# Minibinder recognition of a bacterial acyl-CoA thioesterase

Target, a bacterial acyl-CoA thioesterase: MTAEPPMFSHRLRVRYAEVDAQAVVYNAHYLMYYDIALVEYLRAQGLPEPATPPEPGRDFVVKRTSLEFDAPLRLDDLFDVTCRVARLGRSSITFALTIVRAGESTPCNRGEIIWVYTDMQQRRACPIPAHLRALLLGAATTSAPARP

Starting binder: GKVYSTDEVLRMLLDQLRKTKDPEYRMYIYRLMRKLALAYMFFGSDDYGDMDADEFEDLLAFLDELEEYFFR

The predicted pose of the binder on its target:
């Protein structure tokens, strides 16, 4: 019987600049929370500079973003952003993300984000580099270590 | 709750970019919209719903203007 790996999470607090006049977080701001968590997730997986393109002339683009809003966050709420790799294709990564208010178990927001590794000159999808794939598989399934 | 697709997220970002004055948040919105726009240009997308070509061209022109503002 194999133990499940722990889910990555990153804690944030809602700040004044992020809310409307009723102290409710603007819907678009949830994407910034997800982006912050994705950067920290990749750093935790072993990418020391997650914002740096993995190879010259190649980078990830965002093919799809979907959000589901179930309950609002409000000024000064503490919350956790969870992140996992839901699917890893030849050129694509599907991230599944949630936001859960601290002390609660039911997400108030869910996100799905699909990245496609892309050759910017050829304007075509290209294979995720082997060392990056190995890091992502370790996060999702306790995969074999990357070759040196 | 309501699920927002890629085109609805893009419209949400554009609307927010025009309203917010926080420069860090404006830069974040710009970078995300650019990555979404690149994917559309390179791969097309059924996920962009009813956004027509004129709307998309207006978006690209607006992002080019912001790039000059942020990175001149």

All structures and outcomes here are computed rather than measured, and real binding may differ.

## The first helix and its neighbors

The first mutant was V9->N/M12->A/L36->M. Binder V9 had packed on target T65 and L67, M12 on target N27, A28 and F69, and L36 on target V62. It was predicted to improve binding and became the baseline. N9 hydrogen-bonded to target T65, N9 and M36 both reached target L31, and A12 kept only target A28. Binder Y4 gained a hydrogen bond to target N27, perhaps using room freed by the smaller alanine.

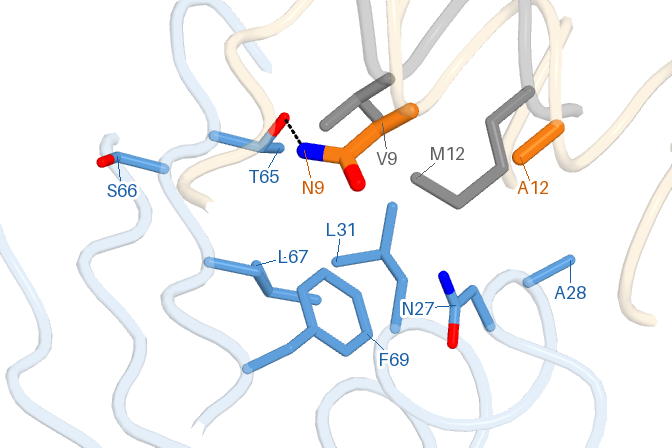
V9->N and M12->A near target N27, A28, L31 and T65, with old side chains gray, new ones orange and target residues blue. Throughout, dashed lines are the polar contacts of just the one model drawn; a bond that most other predictions lack is treated as absent in the text.

N9->K/Q16->W replaced that partner of target T65 and a glutamine resting on target Y26, A28 and H29. The pair was predicted to be deleterious. K9 still bonded to target T65, while W16 lay on target H29 and M32. The binder's short strand lost its backbone bonds to target L67 and F69, suggesting that the larger side chains shifted it out of place.

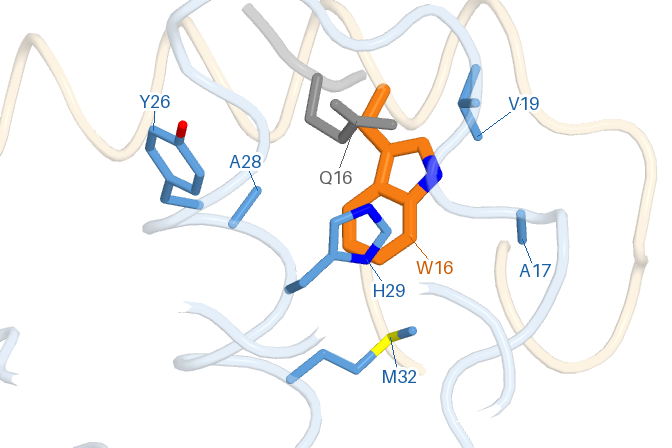
Q16->W near target Y26, A28, H29 and M32.

S5->E/Q16->L changed the same glutamine and a serine that only grazed target T65. Binding was predicted to improve, and both mutations were kept. E5 formed a salt bridge with target R64 and a hydrogen bond to target S66. L16 packed on target A28 and H29, where a medium-sized nonpolar side chain may fit comfortably.

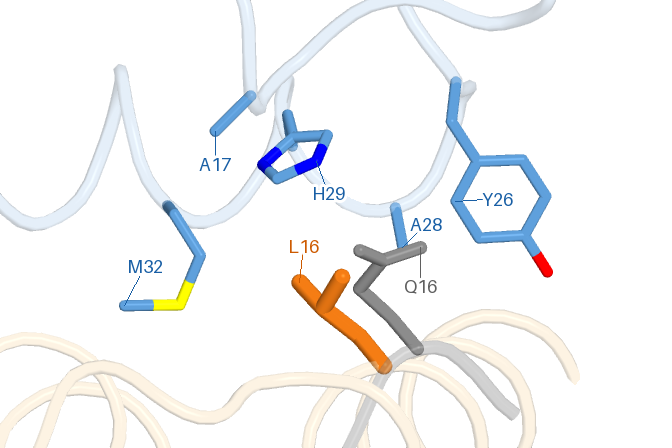
Q16->L near target Y26, A28 and H29.

## The second helix

In I29->V/M41->D, the isoleucine had packed on target M32 and the methionine had brushed target R123. The mutant was predicted to be neutral, so the baseline stood. V29 retained the packing, and D41 made a salt bridge with target R123. A peripheral ion pair may gain little over leaving both charges in water.

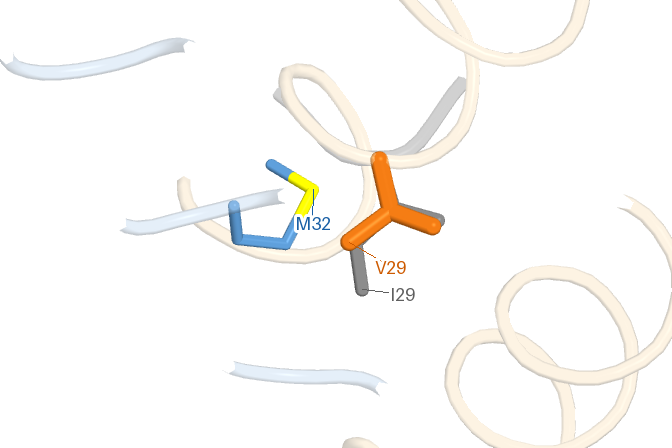
I29->V beside target M32.

K2->A/Y28->F/I29->A/A39->P altered a residue paired through its backbone with target F69, two lying by target M32, and an alanine on target V61 and K63. It was predicted to impair binding. F28 packed on target M32, D35 and I36, and the other three kept their partners, but binder K35 lost its packing on target V62. Proline lacks the amide hydrogen a helix needs, making P39 a plausible but unproven cause.

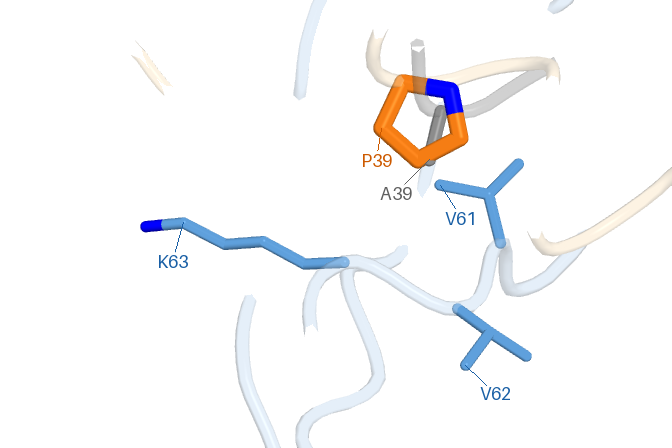
A39->P near target V61, V62 and K63.

Y28->R/L38->N replaced a tyrosine in marginal contact with target M32 and a leucine on target V61. Predicted to be beneficial, this mutant became the baseline. R28 packed on target M32 and I36 and formed a salt bridge with target D35, while N38 touched target V61 and M120. Arginine seems suited to a mixed surface, offering an aliphatic stem to nonpolar residues and a charged tip to the acid.

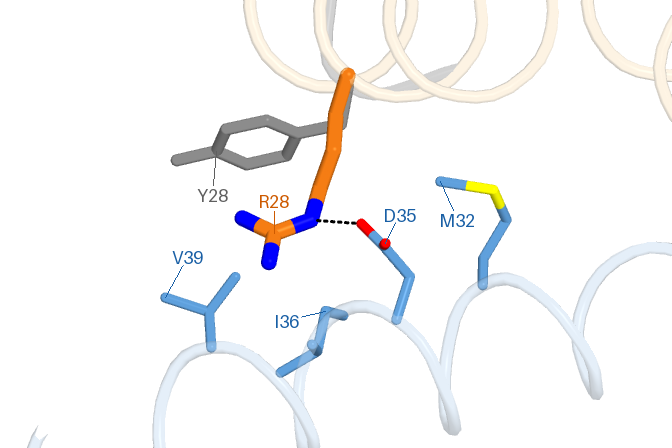
Y28->R near target M32, D35 and I36.

## The margins of the interface

K2->R/M41->D/Y48->F changed the backbone partner of target F69, a methionine now without steady contact, and a tyrosine skimming target V62 and K63. The predicted effect was neutral, and none was retained. R2 kept the backbone bond, which needs no particular side chain, and F48 remained marginal. D41 again paired with target R123 without evident benefit.

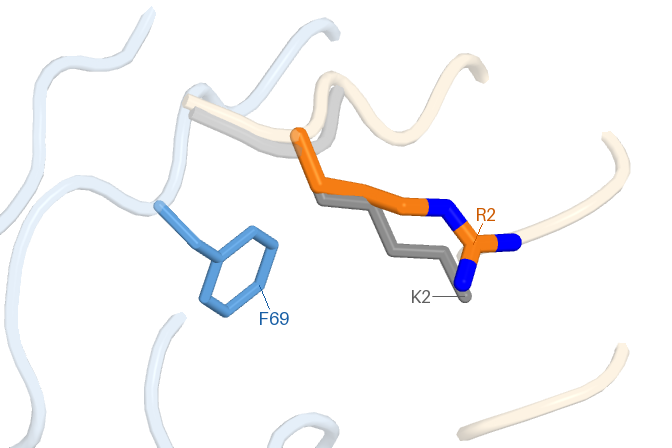
K2->R beside target F69.

Y48->F/L60->E combined the same tyrosine mutation with one at a leucine that had no lasting target contact. This too was predicted to be neutral and was set aside. F48 only grazed target K63 and E60 found no partner, as might be expected at the fringe and beyond it.

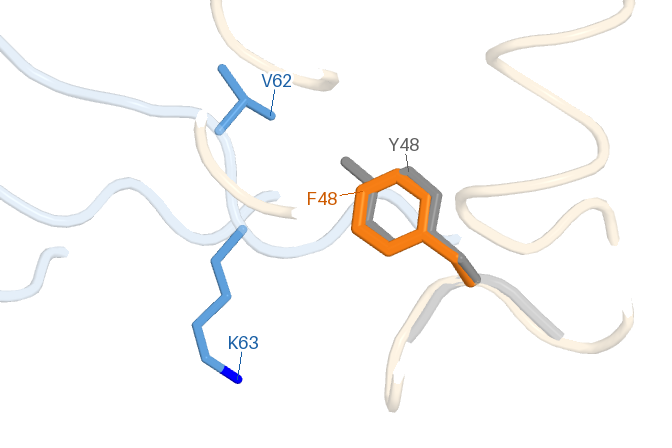
Y48->F near target V62 and K63.

## Along the target's sheet and helix

In A39->E/F42->M, the alanine had sat on target V61 and K63, and the phenylalanine on target V61, T118, M120 and R123. The mutant was predicted to be strongly deleterious. E39 added contact with target V62 but formed no salt bridge with target K63, and M42 lost target V61. Pressing a carboxylate against valines probably costs hydration and space, though the methionine may share responsibility.

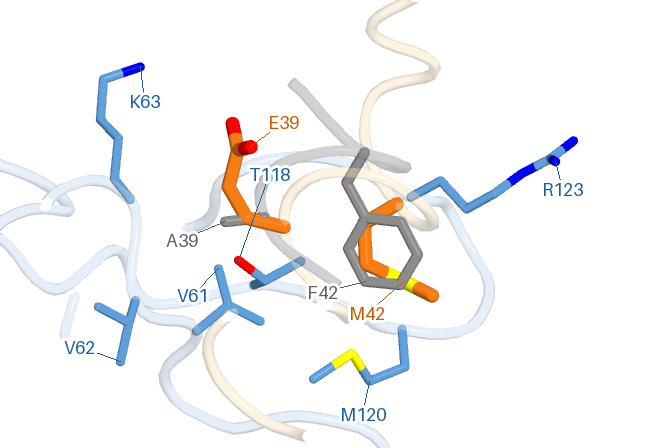
A39->E and F42->M near target V61, K63, T118, M120 and R123.

T6->Q/Y25->S replaced a threonine bonded to the backbone of target T65 and a tyrosine that hydrogen-bonded to target H29 and covered H29 and M32. Binding was predicted to be impaired. Q6 added hydrogen bonds to target V62 and T65, but S25 had no steady contact. The loss of the aromatic cover likely outweighed the new bonds.

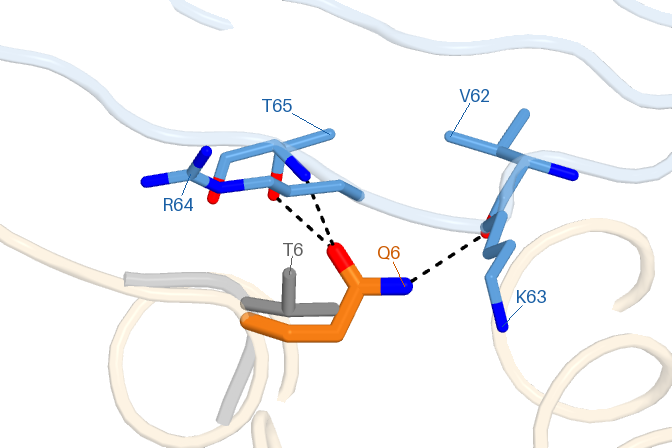
T6->Q near target V62, R64 and T65.

K2->I/A12->L changed the backbone partner of target F69 and the alanine on target A28. No appreciable change in binding was predicted, and the baseline remained. I2 preserved the pairing. L12 extended to target Y26 and N27, while binder Y4 lost its contacts with target N27, suggesting an even trade between side chains competing for one spot.

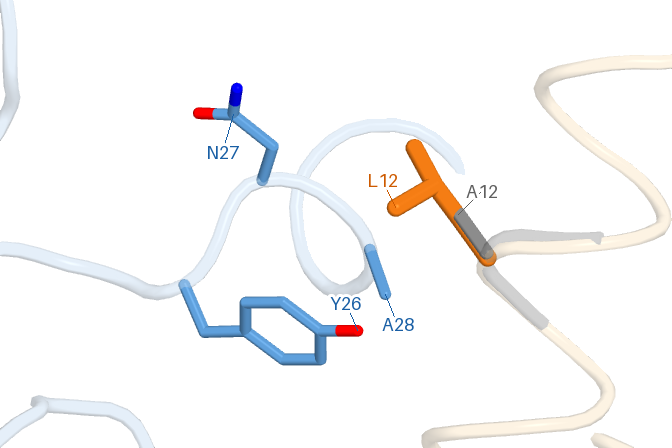
A12->L near target Y26, N27 and A28.

In L16->V/K35->L/F42->R, the leucine had touched target Y26, A28 and H29, the lysine target V62, and the phenylalanine the patch around target M120. A large impairment of binding was predicted. V16 and L35 kept those contacts. R42 bonded to the backbone of target M120 but lost target V61 and T118 and lay close to target R123, so repulsion between like charges is a likely explanation.

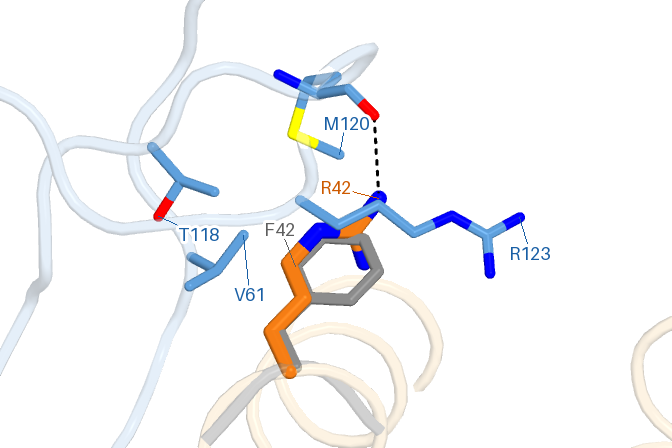
F42->R near target T118, M120 and R123.

R28->F/I29->W replaced the arginine paired with target D35 and the isoleucine on target M32. The combination was predicted to be deleterious. F28 touched target M32 and D35 but could form no salt bridge, and W29 spread over target H29 and M32. Either the lost ion pair or crowding by two rings could account for the result.

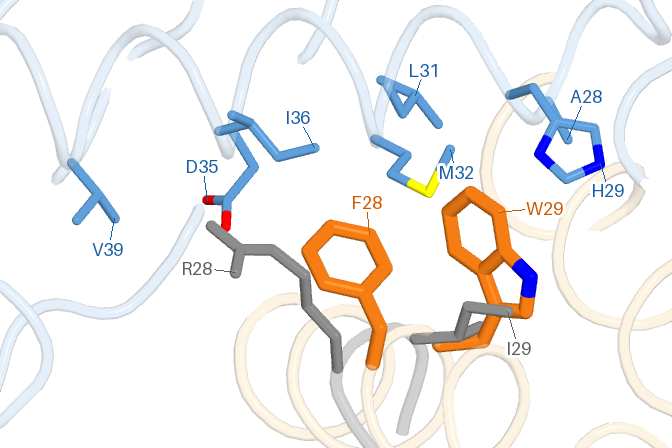
R28->F and I29->W near target H29, M32, D35 and I36.

## The strand pairing and the length of the second helix

K2->M/T6->S/F42->I/Y48->F involved the backbone partners of target F69 and T65, the phenylalanine on target V61, T118, M120 and R123, and the tyrosine skimming target V62 and K63. It was predicted to improve binding, and all four mutations entered the baseline. M2 and S6 preserved the backbone bonds, F48 stayed marginal, and I42 kept all but target V61. A compact branched residue may sit better at 42, but the contacts do not explain the gain.

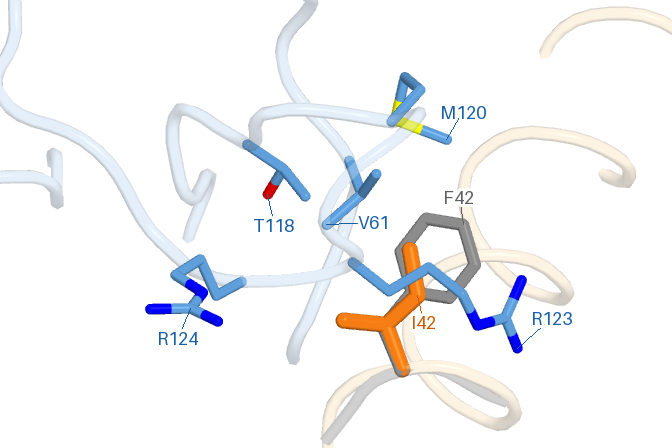
F42->I near target V61, T118, M120 and R123.

E5->S/S6->T restored two starting residues, replacing the glutamate bonded to target R64 and S66 and the serine bonded to target T65. The reversal was predicted to be neutral and was not adopted. S5 only brushed target T65, while T6 made the same bonds as serine. The salt bridge therefore seemed dispensable in this setting.

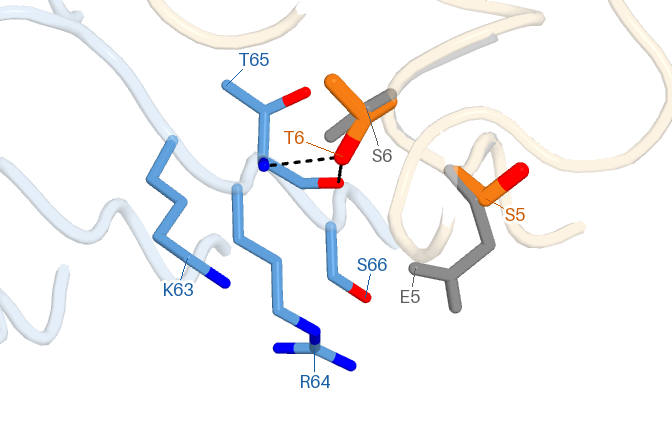
E5->S and S6->T near target R64, T65 and S66.

In K19->M/R28->W/M36->F/N38->M, K19 had grazed target Y26, R28 had paired with target D35, M36 had packed on target V62, and N38 on target V61 and M120. This mutant was predicted to impair binding severely. M19 packed on target Y26, W28 reached target V39 and F36 reached target T65, but M38 made only slight contact. The bridge to target D35 vanished and the binder's strand lost contacts, suggesting that added bulk disturbed the fit.

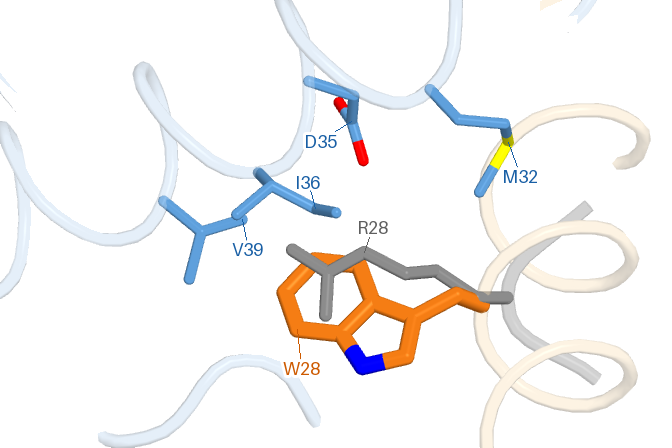
R28->W near target M32, D35, I36 and V39.

K35->R/I42->V changed a lysine that packed and paired backbones with target V62, and the isoleucine on target T118, M120 and R123. The prediction was neutral, leaving the baseline in place. V42 kept all three contacts. R35 held on to target V62 and added a salt bridge with target D59 and hydrogen bonds to the backbone of target P50 and F60. These may have merely replaced bonds to water.

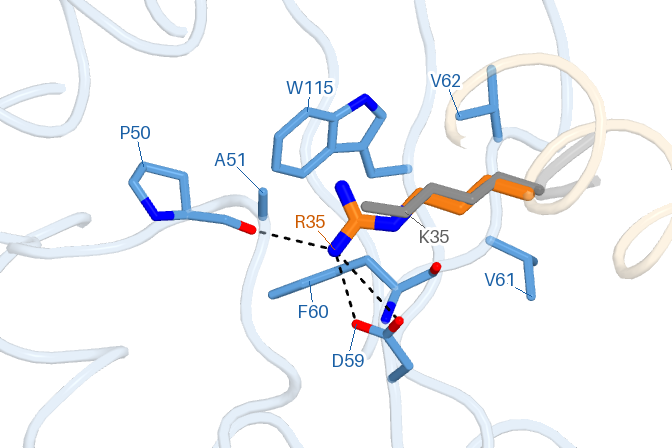
K35->R near target P50, D59, F60 and V62.

## The interface as a whole

The best design was the baseline established by K2->M/T6->S/F42->I/Y48->F. It had a confidently modelled interface and was predicted to bind far better than the starting binder.

Its sequence: GMVYESDENLRALLDLLRKTKDPEYRMRIYRLMRKMANAYMIFGSDDFGDMDADEFEDLLAFLDELEEYFFR

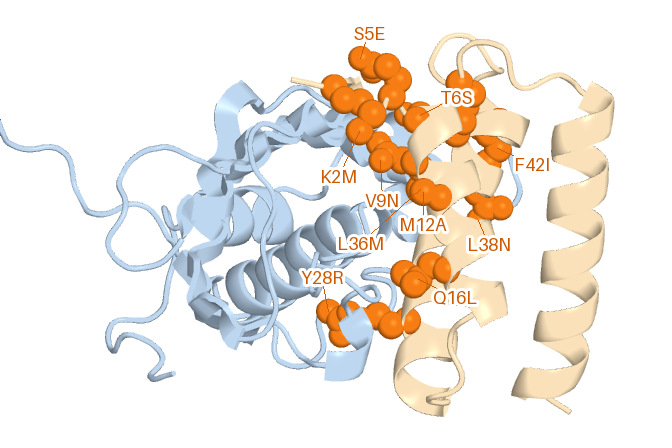
The final complex, with the target pale blue, the binder pale orange and side chains that differ from the start as orange spheres.

The predictions favored preserving the backbone bonds from binder positions 2, 4 and 6 to target F69, L67 and T65, and from position 35 to target V62. Position 2 tolerated varied side chains, and position 6 took serine or threonine. In the first helix, the favored combination was asparagine at 9 for target T65, a small residue at 12 beside Y4, and leucine at 16 over target A28 and H29.

In the second helix, they favored tyrosine at 25 over target H29 and M32, arginine at 28 opposite target D35, and an aliphatic residue at 29. Further along, they favored M36 on target V62, N38 and a small A39 against target V61, and isoleucine or valine at 42 on target T118, M120 and R123. Binder F43, never varied, packed alongside on target V116, T118 and A125.

Mutants predicted to be deleterious included those with tryptophan at 16 or 29, phenylalanine or tryptophan at 28, serine at 25, proline or glutamate at 39, or a positive charge at 42. Each came with other mutations, so these are cautions rather than isolated effects. Extra salt bridges from positions 5, 35 and 41 showed no clear predicted benefit of their own.